# A nanobody against a DUF2384 protein

The target was a DUF2384 domain-containing protein from *Spirosoma aureum*.

Target sequence: MPAPDDDHIKRDQLPLSMAEDLADVLDLTDKEMATILTISIRTYHRLKQKGLLNPVASERLLMLKDLAEYGLEVFEDQSNFNEWLRFPLQELSNNSPLNLLDTATGIARIKTILGRIDYGVFS

Starting nanobody, numbered sequentially along its chain: QVQLQESGGGLVQAGGSLRLSCAASGSTYSIVFMDWDRQAPGKQRELVATISGRGKTKYADSVKGRFTISRDNAKNTVYLQMNSLKPEDTAVYYCNARNLRNLGGGPDYWGQGTQVTVSS

In silico complex, binder last:
Amino acid sequence: MPAPDDDHIKRDQLPLSMAEDLADVLDLTDKEMATILTISIRTYHRLKQKGLLNPVASERLLMLKDLAEYGLEVFEDQSNFNEWLRFPLQELSNNSPLNLLDTATGIARIKTILGRIDYGVFS
Amino acid sequence: QVQLQESGGGLVQAGGSLRLSCAASGSTYSIVFMDWDRQAPGKQRELVATISGRGKTKYADSVKGRFTISRDNAKNTVYLQMNSLKPEDTAVYYCNARNLRNLGGGPDYWGQGTQVTVSS
Repeated sequence: MPAPDDDHIKRDQLPLSMAEDLADVLDLTDKEMATILTISIRTYHRLKQKGLLNPVASERLLMLKDLAEYGLEVFEDQSNFNEWLRFPLQELSNNSPLNLLDTATGIARIKTILGRIDYGVFS
Repeated sequence: QVQLQESGGGLVQAGGSLRLSCAASGSTYSIVFMDWDRQAPGKQRELVATISGRGKTKYADSVKGRFTISRDNAKNTVYLQMNSLKPEDTAVYYCNARNLRNLGGGPDYWGQGTQVTVSS
């Protein structure tokens, strides 16, 4: 039996250049972005020459992009959002939001916190 | 939304200089990159220079060392300083802006363009 047609379920493998652009927006080092994407720094650097991220890293990049879009909307200031990403929060046991972005659960938690800021919820 | 207005074009002798300006208005916090493109008659539009909100720049090889893109965040304005101009730099120069939604894609916003003519 021939292999199934995977074209309709094959998702985008995103170019590393998109990760580099997002890292610039969020003021991330190559190492920080590689960590968030769950790839080695060696793999990150290898892909700079028109490389494509694997599907898992591509999905993580889109999750981070979605979080960044929301954060910029909430703060209406790129510098203020980037400062907040690095500020220790008591509810994160004095970790910064940036420290939690290497897991999907962490990204989701930071989006929830952004929602509270957006709507002014304190309890 | 964002509106872009270019200015500073004109006629200049080869070897001369011009400074283009692109003033942005509206919801400018959403702009993460600004670009200068150019289009000469009968040619495809080409990217000239890019600047991020943090000031990171990239240039086309044809303009490196001669053109400088810069940003004044207080004025929401991006500049293109063009030095050592050559007749082949003659084109309409367009200011473009990109937000995060279309990262990796084309511009989200465009200006109407400003003519630069370099005489030999």

Nothing was tested in the laboratory, so every structure and change in binding described here is a computed prediction.

## 1. Position 54

Changing R to H at position 54, in the nanobody's CDR2, left predicted binding about the same. Arginine had formed salt bridges with target D24 and D27; histidine instead hydrogen-bonded to target N82 and the V25 backbone. These bonds, with added contacts from binder F33 and R101, may have offset the lost charge pairing. The starting design remained the parent.

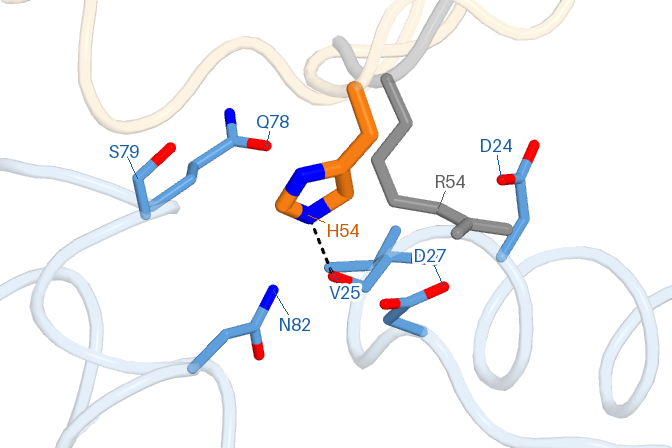
R to H at position 54 beside target D24, V25, D27 and N82, with the old side chain gray, the new one orange and target residues blue. In every panel, a dashed line is a polar contact in that particular model; the description keeps to bonds found in a majority of the models.

## 2. Position 103

With L to H at position 103, in CDR3, the mutant was predicted to bind far more weakly. Leucine had rested against target M18, D21 and L22, whereas the mutant could not be placed reliably. A polar ring probably suited this largely hydrophobic patch poorly. The parent was kept.

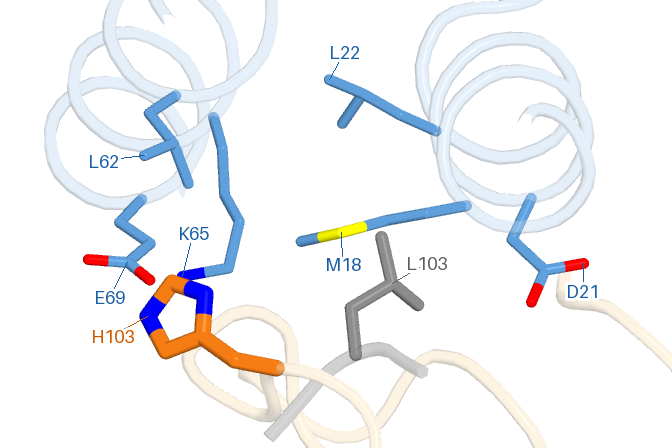
L to H at position 103, overlaid on the parent's pose near target M18, D21 and L22.

## 3. Positions 29, 30, 56 and 100

This mutant combined Y to F at position 29, S to R at position 30, K to R at position 56 and L to I at position 100. It was predicted to bind more tightly and became the parent.

In CDR1, F29 kept tyrosine's contacts with target L72, E76 and Q78 and added E73. R30 formed a salt bridge with that glutamate, where serine had lacked a steady partner. In CDR3, I100 retained leucine's packing against target A68, E69 and L72 and reached L22, but lost a backbone hydrogen bond to K65. In CDR2, R56 only grazed target E20 and D24, the latter having supported the lysine. Better packing and charge pairing may both have helped, but no mutation could be credited alone.

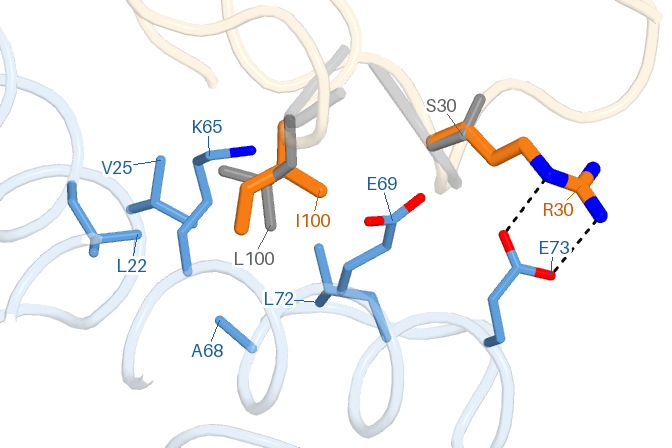
L to I at position 100 and S to R at position 30, near target L22, A68, E69, L72 and E73.

## 4. Position 52

Predicted binding weakened with S to Y at position 52, in CDR2. Serine had hydrogen-bonded to target D24, whereas tyrosine merely lay against it. A small hydroxyl side chain apparently served this carboxylate better than a bulky ring, even though binder F33 gained contact with target V25. The mutation was dropped.

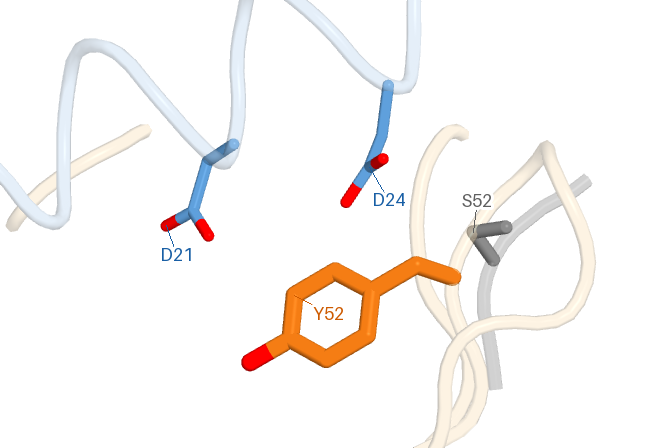
S to Y at position 52 beside target D21 and D24.

## 5. Position 56

The mutation R to E at position 56 made no appreciable difference to predicted binding. Arginine had only brushed target E20 and D24, and glutamate only brushed D24. Such marginal contact may explain why charge reversal was tolerated beside acidic residues. The parent retained R56.

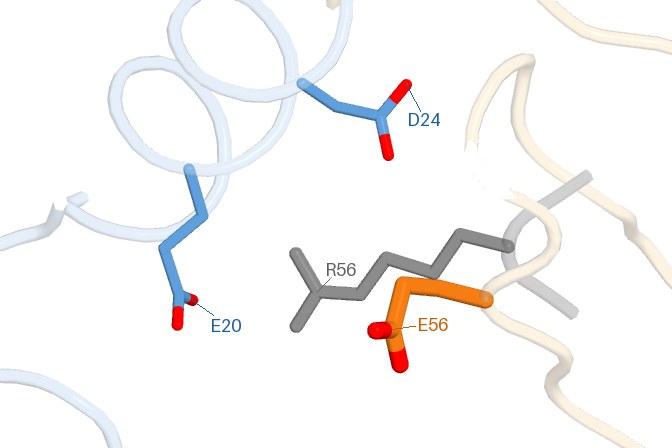
R to E at position 56 near target E20 and D24.

## 6. Positions 30, 33, 98 and 100

Together, R to K at position 30, F to V at position 33, R to Q at position 98 and I to L at position 100 gave much weaker predicted binding. K30 preserved the salt bridge to target E73, but V33 hardly reached target D21, against which phenylalanine had packed, and Q98 lost arginine's faint contact there. L100 exchanged target L22 and L72 for K65, and binder I31 lost its backbone hydrogen bond to target Q78. Poorer packing was a plausible cause, though no mutation was isolated. None was kept.

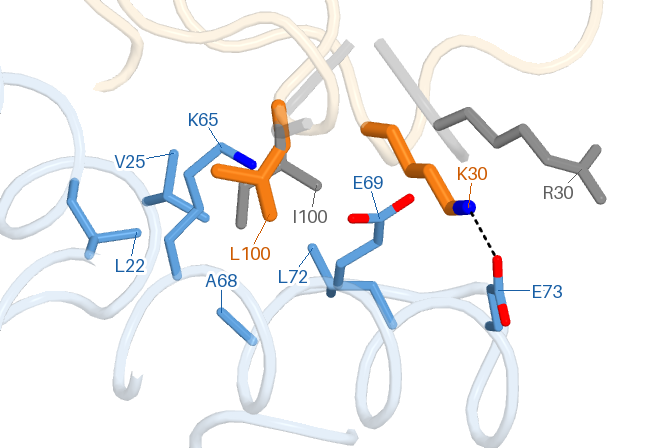
I to L at position 100 and R to K at position 30, near target L22, K65, L72 and E73.

## 7. Positions 31, 98, 103 and 104

A mutant carrying I to S at position 31, R to A at position 98, L to R at position 103 and G to R at position 104 was predicted to bind far more weakly. No dependable pose emerged. In the parent, I31 had bonded to target Q78 through its backbone, L103 had packed against target M18, D21, L22 and K65, and R98 and G104 had made little or no contact. Charge at the leucine's site was a likely liability, although the other mutations could have contributed. The parent stood.

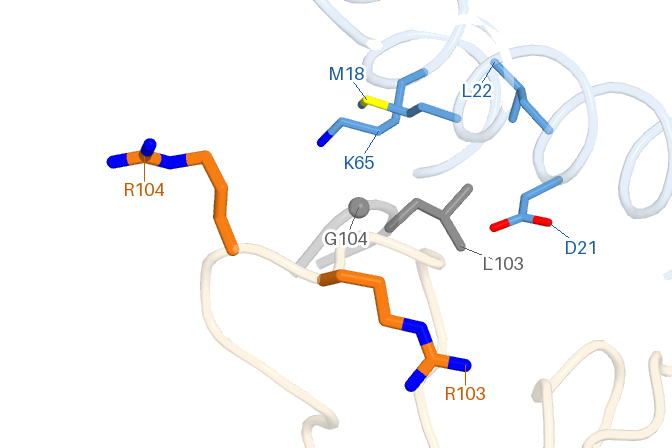
L to R at position 103 and G to R at position 104, overlaid on the parent's pose near target M18, D21, L22 and K65.

## 8. Position 54

Changing R to N at position 54 gave a mutant predicted to bind more tightly. Arginine had lain against target D24 and D27, forming a salt bridge with D27. Asparagine instead hydrogen-bonded to both the side chain and the backbone of D24. The short amide seemingly fitted well enough to outweigh losing the salt bridge, along with binder I100's contact with target L22. This mutant became the parent.

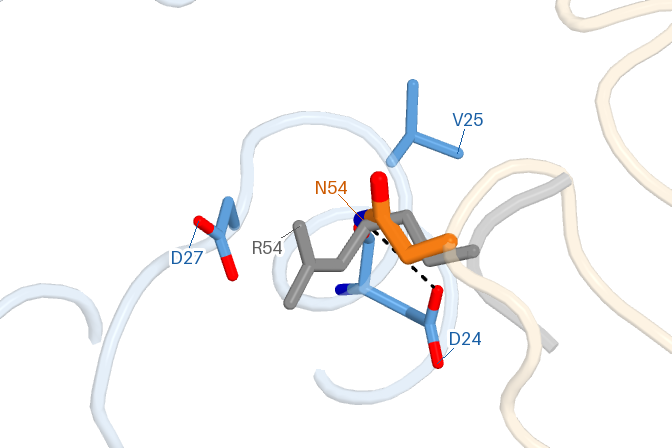
R to N at position 54 beside target D24, V25 and D27.

## 9. Positions 30, 31, 54 and 101

Predicted binding fell sharply with R to K at position 30, I to L at position 31, N to G at position 54 and R to Y at position 101. The mutant's placement was uncertain. The first two mutations were conservative, but glycine removed the amide that had engaged target D24, and tyrosine could not reproduce R101's salt bridge with target E69. Either loss might have mattered. The set was discarded.

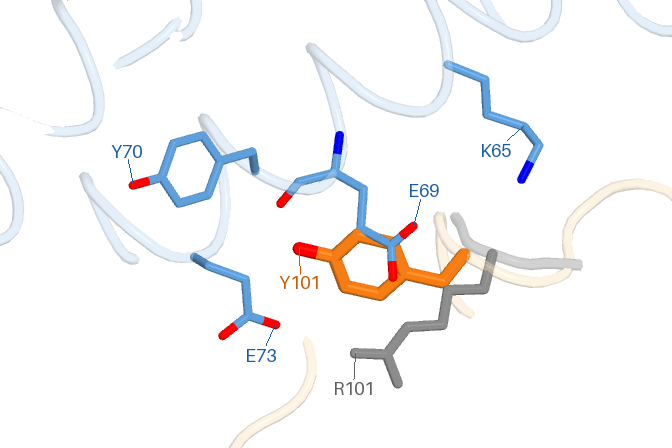
R to Y at position 101, overlaid on the parent's pose near target K65 and E69.

## 10. Position 100

With I to Y at position 100, the nanobody was predicted to bind much more weakly. Isoleucine had packed against target A68, E69 and L72; tyrosine lost A68 and reached E73, forming a hydrogen bond. Despite further new polar contacts from CDR3, binder F29 and I31 lost their backbone bonds to target Q78, and binder N54 lost its bond to the target's D24 side chain. The larger ring may have shifted the nanobody's seating. I100 was retained.

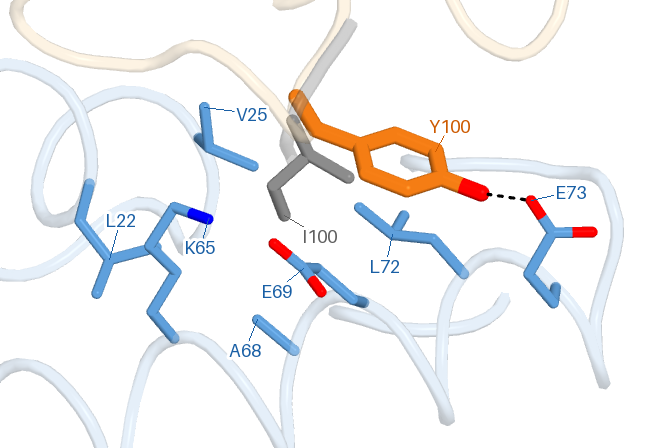
I to Y at position 100 near target A68, E69, L72 and E73.

## 11. Position 99

The mutant with N to D at position 99, in CDR3, was predicted to bind more tightly and became the parent. Neither residue touched the target steadily. Moreover, binder F29 and I31 lost their backbone bonds to target Q78, and binder N54 kept only its bond to the target's D24 backbone. The contacts did not explain the gain; an effect on loop shape was one possibility.

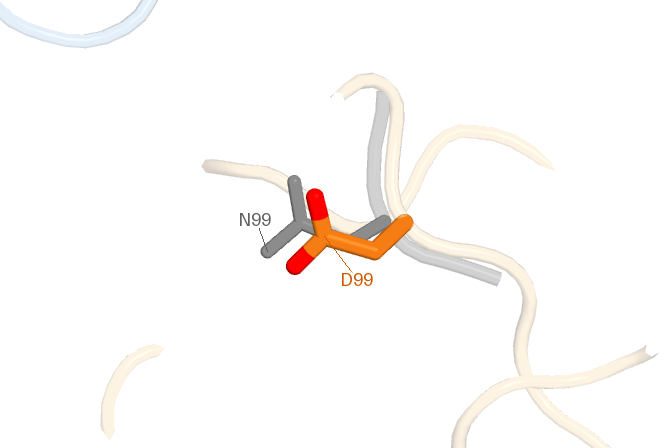
N to D at position 99, with no target residue near enough to draw.

## 12. Positions 32 and 102 to 104

Combining V to D at position 32, N to K at position 102, L to P at position 103 and G to D at position 104 greatly weakened predicted binding. No convincing pose was found. Binder V32 had packed against target V25 and binder L103 against the patch around target M18 and L22, while N102 and G104 had been peripheral. Aspartate at position 32 and proline at position 103 plausibly disrupted this nonpolar packing, though neither was tested alone. The parent was unchanged.

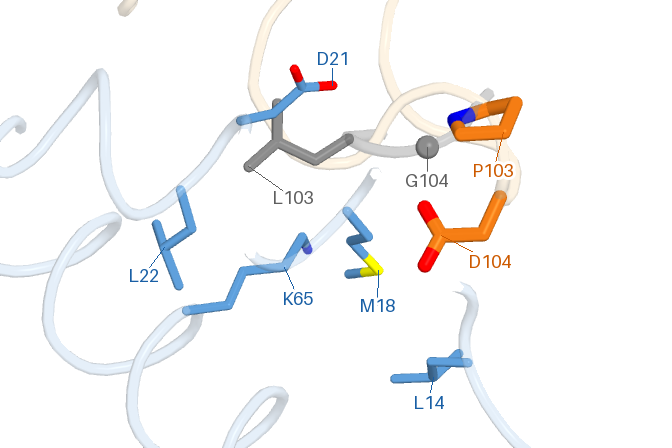
L to P at position 103 and G to D at position 104, overlaid on the parent's pose near target M18, D21, L22 and K65.

## 13. Position 100

Far weaker binding was predicted for I to K at position 100. Isoleucine's packing against target A68, E69 and L72 gave way to an uncertain pose. Despite the nearby glutamate, the site appeared to prefer a compact hydrocarbon to a long, charged chain. The mutation was not carried forward.

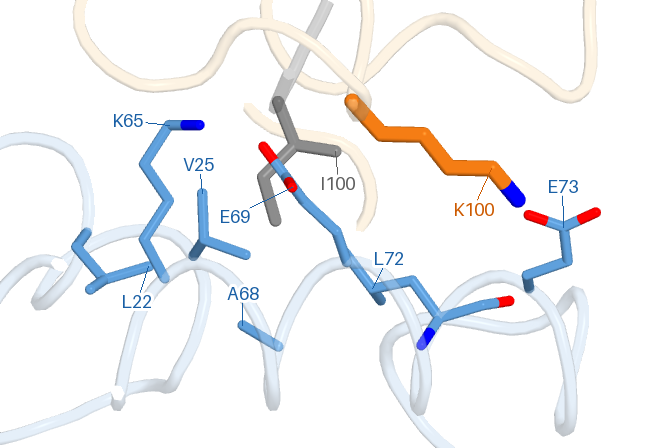
I to K at position 100 near target A68, E69 and L72.

## 14. Positions 30, 31, 53 and 54

This mutant carried R to H at position 30, I to S at position 31, G to P at position 53 and N to V at position 54. It was predicted to bind much more weakly and could not be positioned reliably. Binder R30, I31 and G53 had only skimmed the target, but N54 had hydrogen-bonded to the target's D24 backbone, which valine's side chain could not do. Proline may also have strained CDR2, so the cause remained unresolved. The parent was kept.

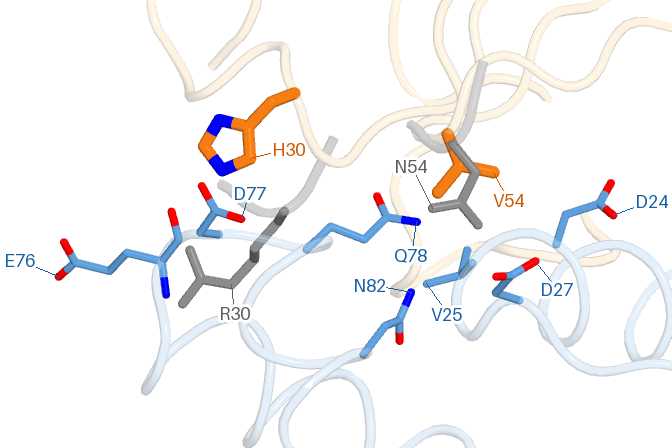
N to V at position 54 and R to H at position 30, near target D24, D27, E76 and Q78.

## 15. Position 54

Changing N to K at position 54 led to weaker predicted binding. Lysine traded asparagine's bond with the target's D24 backbone for packing against D24 and D27 and a salt bridge with D27. Binder I31 regained its bond to target Q78, but the parent's salt bridges from binder R56 to target D27 and binder R98 to target D21 disappeared. Lysine may have competed with R56 for the same partner. N54 stayed.

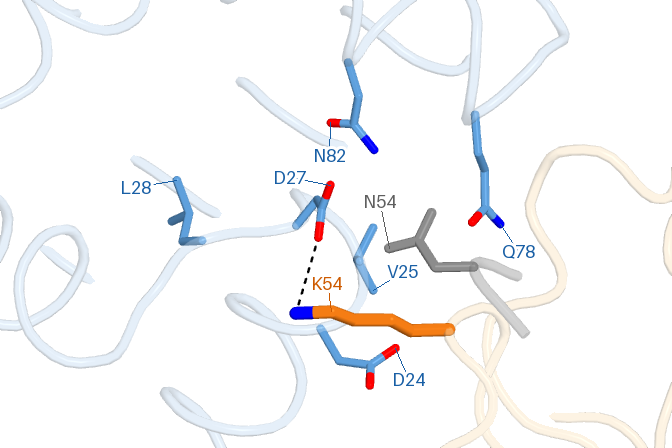
N to K at position 54 beside target D24 and D27.

## 16. Positions 32, 53, 98 and 102

With V to L at position 32, G to Q at position 53, R to L at position 98 and N to Y at position 102, the mutant was predicted to bind far more weakly. It had no trustworthy pose. Leucine could not replace R98's salt bridge with target D21, and the other mutations added bulk near target V25, Q78 and K65, respectively. Lost charge pairing or crowding could have been responsible. The set was rejected.

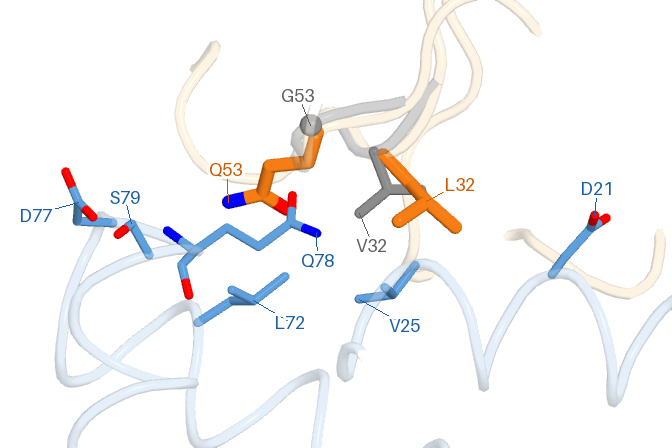
V to L at position 32 and G to Q at position 53, overlaid on the parent's pose near target V25 and Q78.

## What the predictions favor

Mutant 11 was the best design, with a confidently modelled interface and much tighter predicted binding than the starting nanobody. It carried F29, R30, N54, R56, D99 and I100 as its mutations.

Final sequence: QVQLQESGGGLVQAGGSLRLSCAASGSTFRIVFMDWDRQAPGKQRELVATISGNGRTKYADSVKGRFTISRDNAKNTVYLQMNSLKPEDTAVYYCNARDIRNLGGGPDYWGQGTQVTVSS

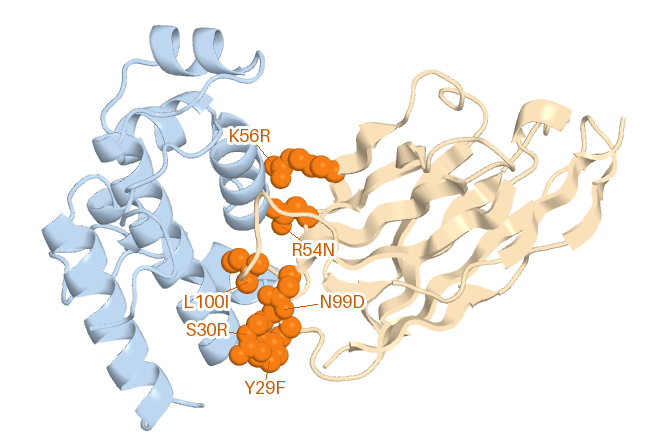
The final complex, with the target pale blue, the nanobody pale orange and side chains differing from the start as orange spheres.

The predictions favored aliphatic anchors in CDR3: binder I100 against target A68, E69 and L72, and binder L103 against target M18, D21, L22 and K65. In CDR1, binder F29 covered target L72, E73 and E76, while binder V32 and F33 packed around target V25, although these residues were never changed singly.

Beside target D24, small polar side chains were preferred, namely binder S52 and N54. Binder R98 paired with target D21, and R101 bonded through its backbone to target K65. Binder D99 was favored without any steady contact. R56 formed salt bridges with target D24 and D27 in the final model, but had been replaceable in an earlier parent.

The predictions argued against tyrosine or lysine at binder position 100, histidine at 103, tyrosine at 52 and long, basic side chains at 54. Even on this acidic surface, close fit appeared to matter more than added positive charge.